# Substitutions in a nanobody against a plant BRCT domain

The nanobody covered a mixed surface on the BRCT domain of Arabidopsis thaliana At4g02110. A helix presented proline, isoleucine and valine side chains, while nearby loops offered a phenylalanine, several aspartates and backbone groups available for hydrogen bonding.

Target sequence: LPPKTYSGVKFALVGFNPIHGNSLRSKLVSGGGVDVGQFTQSCTHLIVDKLLYDDPICVAARNSGKVVVTGSWVDHSFDIGMLDNANSILY

Starting nanobody: EVQLVESGGGLVQPGRSLTLSCAASGSTSRITYPGWYRQAPGKQRELVAAIAGEFTGYADSVKGRFTISRDNAKNSIYLQMNSLRPEDTALYYCARVDYGDGRKIYWGQGTQVTVSS

Backbone model:
Amino acid sequence: LPPKTYSGVKFALVGFNPIHGNSLRSKLVSGGGVDVGQFTQSCTHLIVDKLLYDDPICVAARNSGKVVVTGSWVDHSFDIGMLDNANSILY
Amino acid sequence: EVQLVESGGGLVQPGRSLTLSCAASGSTSRITYPGWYRQAPGKQRELVAAIAGEFTGYADSVKGRFTISRDNAKNSIYLQMNSLRPEDTALYYCARVDYGDGRKIYWGQGTQVTVSS
């Protein structure tokens, strides 16, 4: 069987309402991702509701080498069955 | 609600240092992400430094010169500004971003830093 889409992804969701957050979490976990709950050193992916250049968590996360993406990245990766390009600002 | 009070601004000569302080009080709830912004005359407000959990981030223009820190017992954050330059002249704002239900930013009133001979 092919590997799961989010295998190796250790994620934290930030800024989502509970309904949207739960939907994204379900996709991530079902695809092999691990919810680390908080933005910590073990986190590989910070998933934010809005990708804002001058936002404290976005700046700190990028400066620390973490992947910073939106819910659209999760949805699109889910749809294509593989991790989408995390460098796209459009996502 | 959250209230933020900045202090420590002033007039200093180029090359000198200043420490800004920001005390927070008010509503709790949990994780807020503190930061310092600045706004020079005629410019847009820009993020200078931020803390997220264990991580810090800085604008490129201040990396290596400015250091953000916090004291959780005093509910305060600090900005140590070394090797100040005239282009650091700005109104500096303490901010806290709450990502709970949506995104909300709490601002202080600002403290003026002027770097001039």

All structures came from models, and their binding effects were computed rather than measured. Numbering is sequential along each chain, not by an antibody scheme. Each trial was compared with the reference, the best design up to that point.

## Trial 1: A50I, V97H and Y99A

Binder A50 and V97 rested on target P56. Binder Y99 lay against target V14, D55 and I57, hydrogen bonding to D55 and the I57 backbone. Predicted binding was far weaker, and the start remained the reference. The variant could not be placed reliably; lost tyrosine contacts or crowding around target P56 may have contributed.

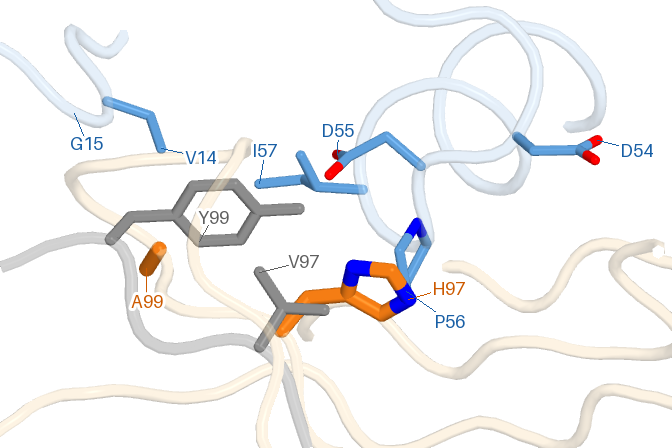
Y99A and V97H overlaid on the reference pose, with old side chains gray, new ones orange, and target residues including D55, P56 and I57 blue. Throughout, dashed lines are the polar contacts of just the one model drawn; some don't hold up in repeat predictions, and the text doesn't count them.

## Trial 2: P34M

Binder P34, in CDR1, only grazed target P56. Predicted affinity rose, and P34M was carried forward. Methionine made equally little contact, although binder D101 now met target N17. Any benefit was probably indirect, perhaps through loop positioning.

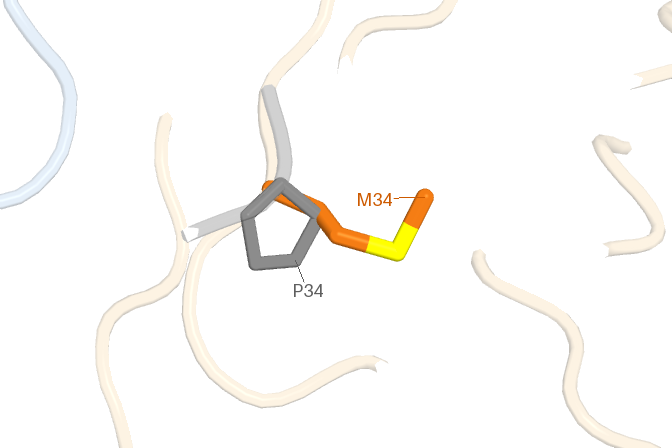
P34M, with no target residue near enough to draw.

## Trial 3: F55M, Y58W and Y99M

In CDR2, F55 nestled among target F39, T40, Q41, S64 and K66, and binder Y58 brushed target V59. In CDR3, Y99 bonded to target G15, D55 and I57. Predicted affinity fell, leaving the reference unchanged. M55 kept the same neighbors and the W58 backbone bonded to target N63, but M99 retained only target V14. The missing hydrogen bonds were a plausible cause.

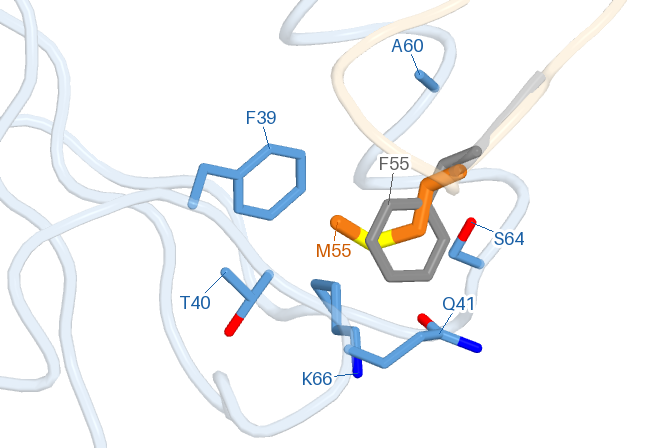
F55M among target F39, T40, Q41, S64 and K66.

## Trial 4: Y33A, F55L and V97T

Binder Y33 leaned on target I57, F55 occupied the patch around target F39, and V97 met target P56. The variant was predicted to bind more tightly and became the reference. A33 touched target P56 and I57, while L55 and T97 gave up some contact. Binder R103 gained a salt bridge to target D49. A smaller residue 33 may have improved the fit, though no substitution was isolated.

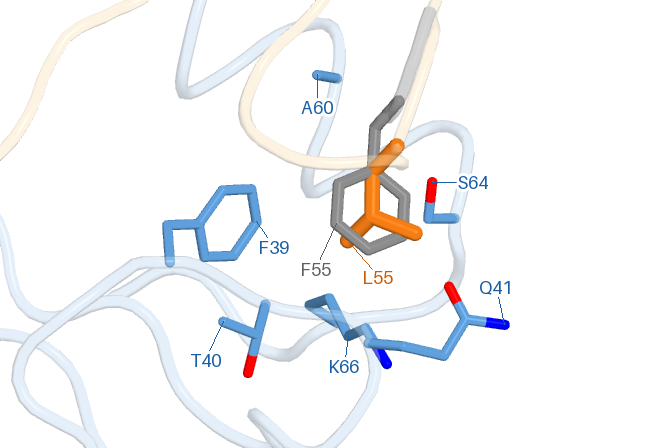
F55L beside target F39, Q41, S64 and K66.

## Trial 5: Y99L

Binder Y99 combined packing with hydrogen bonds to target G15, D55 and I57. With leucine, predicted affinity was much lower, so tyrosine stayed. L99 contacted target V14, F39 and I57 and kept the backbone bond to G15, but the bonds to D55 and I57 vanished. Hydrophobic contact apparently could not replace a ring bearing a hydroxyl.

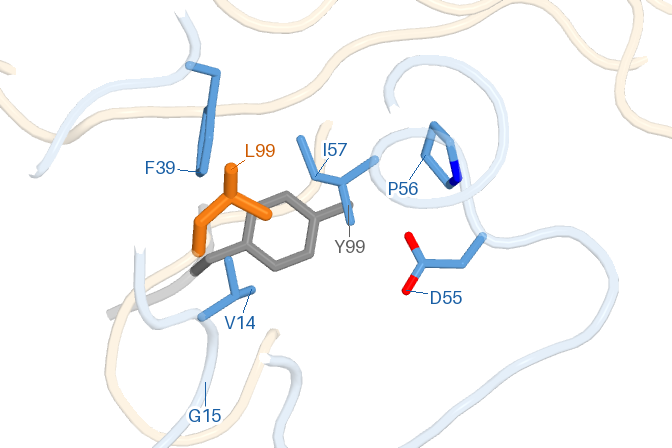
Y99L near target V14, G15, F39, D55 and I57.

## Trial 6: A52L, L55H and Y99K

Binder A52 sat against target F39 and I57, L55 also met target F39, and Y99 bonded to target D55. Predicted binding weakened greatly, and the set was dropped. No dependable pose emerged. Losing tyrosine was a likely contributor, even with a positively charged replacement near an aspartate.

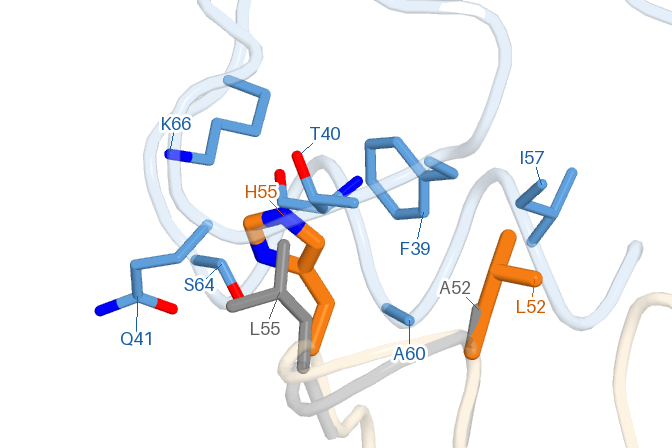
L55H and A52L overlaid on the reference pose near target F39, I57 and S64.

## Trial 7: A52L

The methyl group of binder A52 touched target F39 and I57. Leucine alone lowered predicted affinity and was not kept. It reached the same partners, while binder A33 lost target I57, suggesting that the extra bulk disturbed neighboring packing.

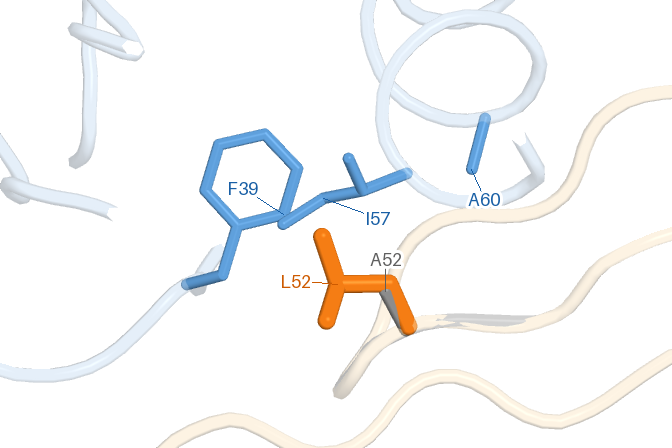
A52L beside target F39, I57 and A60.

## Trial 8: A33W

Binder A33 lay against target P56 and I57. The tryptophan variant was predicted to bind far more weakly, so alanine remained. Its placement was uncertain, but the large indole probably fitted poorly against the helix.

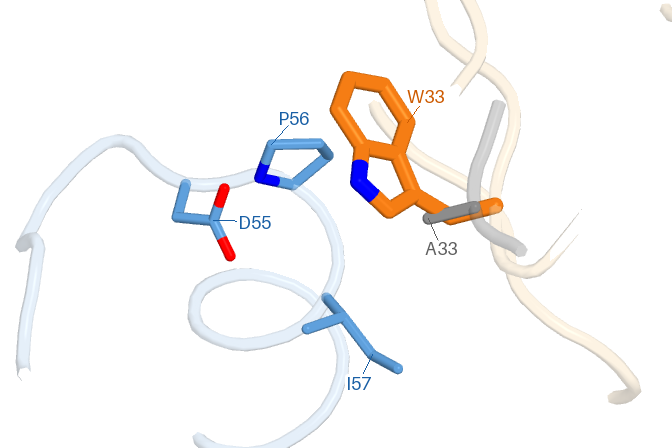
A33W overlaid on the reference pose beside target D55, P56 and I57.

## Trial 9: R30S, T32N and L55F

Binder R30 and T32 had no lasting target contacts, while L55 touched target F39, Q41, S64 and K66. Predicted binding was stronger, and all three substitutions entered the reference. The restored F55 added target T40 and A60; S30 and N32 made only glancing contacts. The backbone of binder S29 bonded to target Q38, and binder I31 reached target I57. Fuller aromatic packing, a resettled CDR1, or both could have helped.

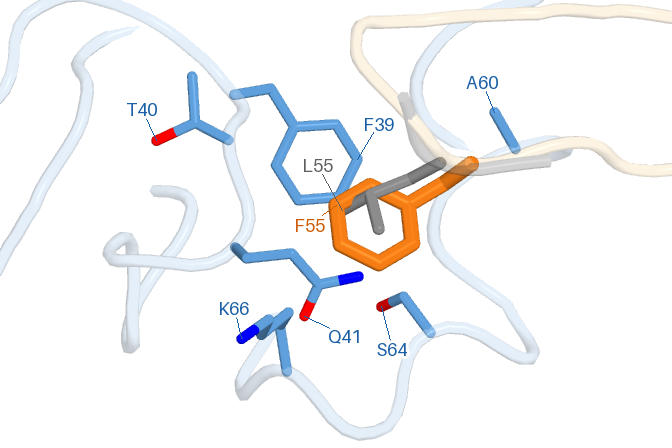
L55F among target F39, T40, Q41, A60, S64 and K66.

## Trial 10: N32I, F55M and G102S

Binder N32 skimmed target I57, F55 filled the patch around target F39, and G102 shared a backbone hydrogen bond with target G15. Predicted affinity was lower, and the reference stood. M55 kept its partners, but I32 and S102 had no steady ones, and binder S29 lost its bond. Glycine's flexibility may have been needed to reach target G15.

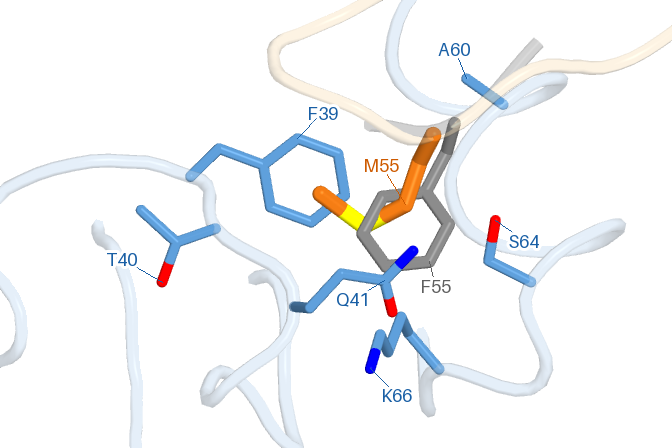
F55M beside target F39, Q41, A60 and K66.

## Trial 11: I31Q, G53F and T56W

Binder I31 contacted target Q38, F39 and I57, while binder G53 and T56 grazed target F39 and A60, respectively. Predicted binding was weaker, and none was retained. Q31 bonded to the target backbone at L13 and G15, binder F53 took up the isoleucine's former partners, and W56 made only light contact. Binder A33 and A52 lost some packing, so the new interactions may have displaced better ones.

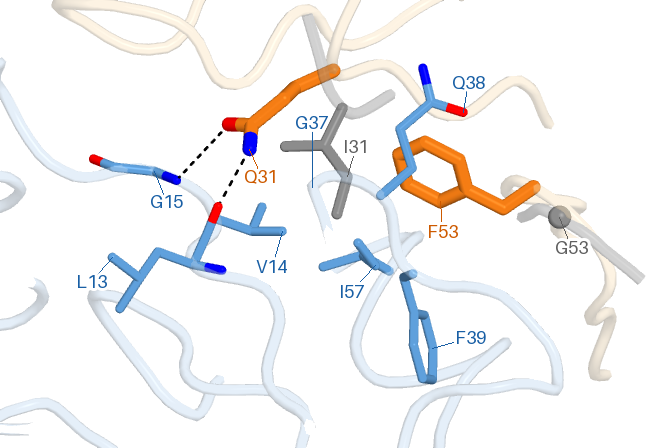
I31Q and G53F near target L13, G15, Q38, F39 and I57.

## Trial 12: Y99N

Binder Y99 spanned target V14, D55 and I57. Predicted affinity fell sharply, and the reference held. The model found no reliable arrangement. Asparagine can hydrogen bond, but presumably lacked tyrosine's reach and packing surface.

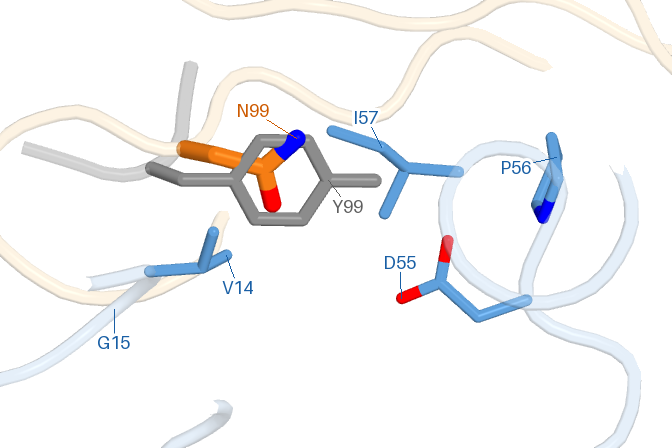
Y99N with target V14, G15, D55, P56 and I57.

## Trial 13: G53S, Y99L and D101P

Binder G53 brushed target F39, Y99 bonded to target D55 and I57, and binder D101 rested on target P18. The variant was predicted to bind much more weakly and was set aside. S53 bonded to the backbone of target F39, and P101 met target F16 and N17. These gains apparently could not offset the hydrogen bonds that L99 again lacked.

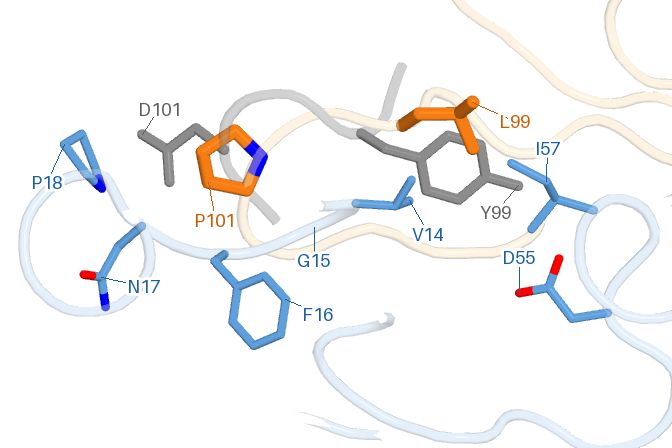
Y99L and D101P near target F16, N17, P18, D55 and I57.

## Trial 14: S29F, Y99L and R103Y

Binder S29 bonded to target Q38, Y99 bonded to target D55, and R103 formed salt bridges with target D49 and D55. Predicted affinity was far lower, and the reference was kept. The new contacts could not be assigned with confidence. Y99L alone had been very costly, leaving the other substitutions' effects unclear.

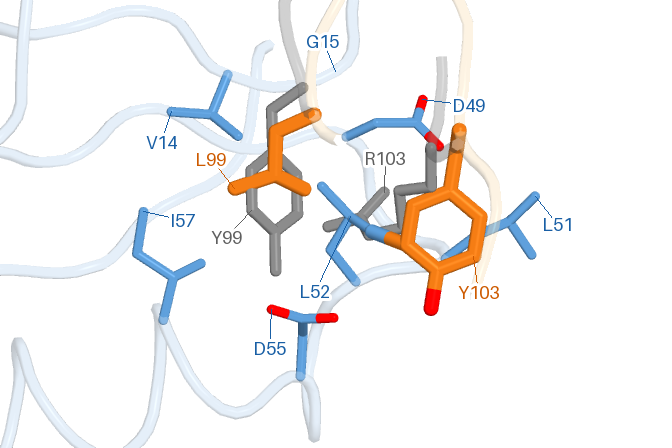
Y99L and R103Y near target D49, L52, D55 and I57.

## Trial 15: N32F, G53A and G102L

Binder N32 and G53 lightly touched target I57 and F39, respectively, and G102 bonded to target G15. Predicted binding weakened, so these were dropped. A53 remained marginal, and neither F32 nor L102 held a contact. As in trial 10, backbone bonds from binder residues 29 and 102 disappeared, a possible shared cause.

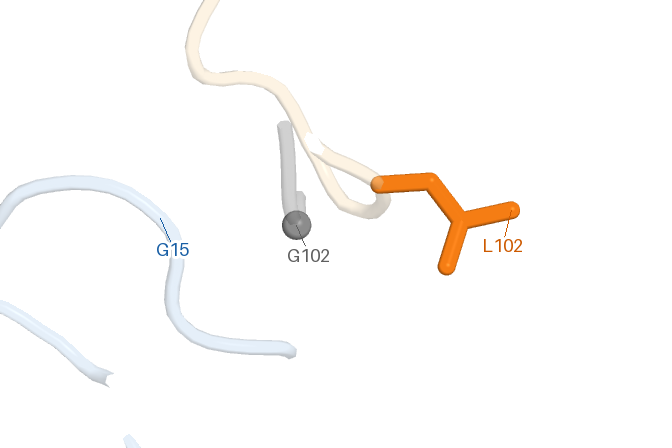
G102L beside target G15.

## Trial 16: G57A, Y99L and R103Y

Binder G57 skimmed target V59 and A60, while binder Y99 and R103 both engaged target D55. Predicted affinity fell steeply, and nothing was carried forward. No trustworthy pose resulted, but removing both partners of that aspartate probably undermined the CDR3 interface.

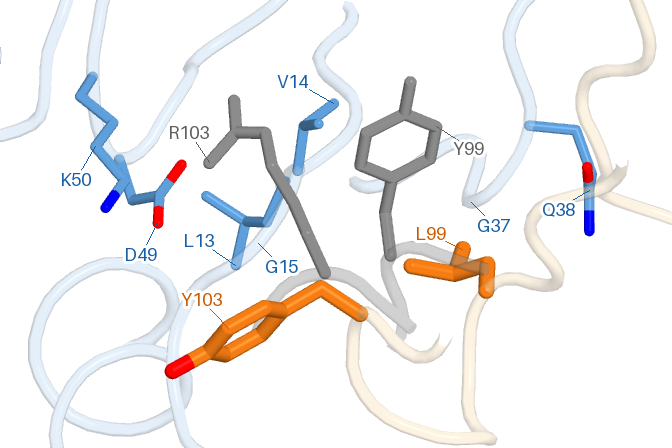
R103Y and Y99L overlaid on the reference pose, with target V14, G15, D49 and K50.

## Trial 17: N32D

Binder N32 made slight contact with target I57. Predicted affinity was essentially unchanged, and the reference kept asparagine. D32 was just as peripheral, which probably explains why its charge was tolerated.

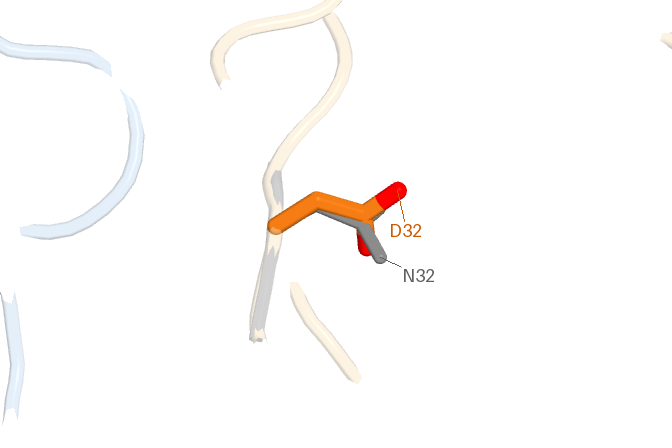
N32D, with no target residue close enough to show.

## Trial 18: I31M, Y99G and G100D

Binder I31 lay against target Q38, F39 and I57, Y99 engaged target V14, D55 and I57, and G100 grazed target F16. Predicted binding was far weaker, leaving the reference in place. M31 lost target I57, D100 made little contact, and G99 kept only its backbone bond to target G15. The absent tyrosine side chain was the likeliest cause.

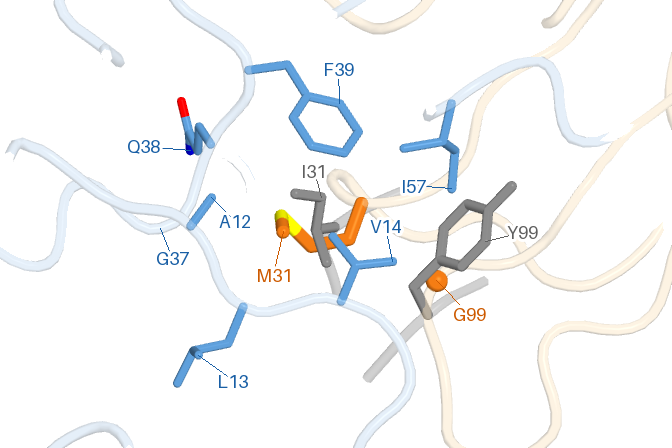
I31M and Y99G near target V14, Q38, F39 and I57.

## Trial 19: N32Q, Y99R and R103Q

Binder N32 brushed target I57, Y99 bonded to target D55, and R103 paired with target D49 and D55. Predicted affinity was much lower, and the variant was discarded. The pose shifted: Q32 met target I57, Q103 made hydrogen bonds in place of salt bridges, and R99 merely grazed target Q38. Arginine at 99 seemingly replaced neither the ring nor the lost charge pairing.

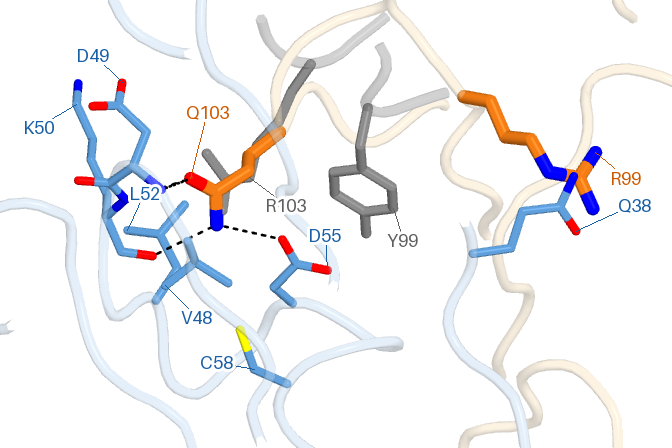
R103Q and Y99R with target Q38, D49, K50 and D55.

## The final design and what the target favors

The best design came from trial 9 and was predicted to bind far more tightly than the start. It carried R30S, T32N, Y33A, P34M and V97T, with F55 restored.

Final sequence: EVQLVESGGGLVQPGRSLTLSCAASGSTSSINAMGWYRQAPGKQRELVAAIAGEFTGYADSVKGRFTISRDNAKNSIYLQMNSLRPEDTALYYCARTDYGDGRKIYWGQGTQVTVSS

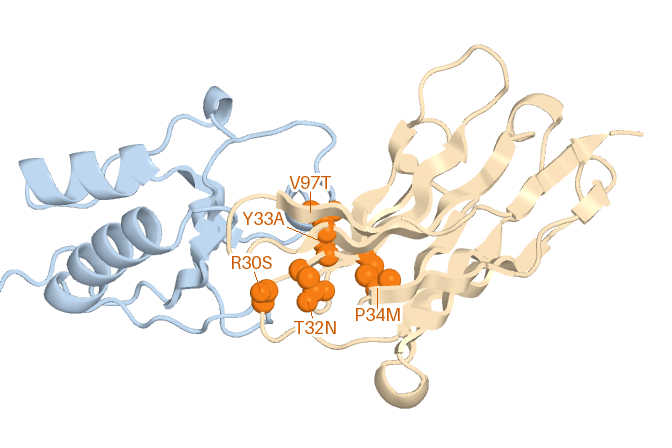
The final complex, with the target pale blue, the binder pale orange, and side chains that differ from the start as orange spheres.

Above all, the predictions favored tyrosine at binder position 99, combining packing against target V14 and I57 with hydrogen bonds to D55 and the I57 backbone. Every variant lacking it had lower predicted affinity, usually by a wide margin. Binder R103 suited the target's aspartates, G102 allowed a backbone bond to target G15, and binder I31 and F55 supplied hydrophobic contact around target F39, although these positions were changed only in combinations.

Against the target helix, the predictions favored small side chains, with alanine at binder positions 33 and 52. They also preferred methionine to proline at 34, while peripheral position 32 accepted asparagine or aspartate. They argued against adding bulk at 33 or 52, and against trading the polar interactions of CDR3 for hydrophobic contact alone.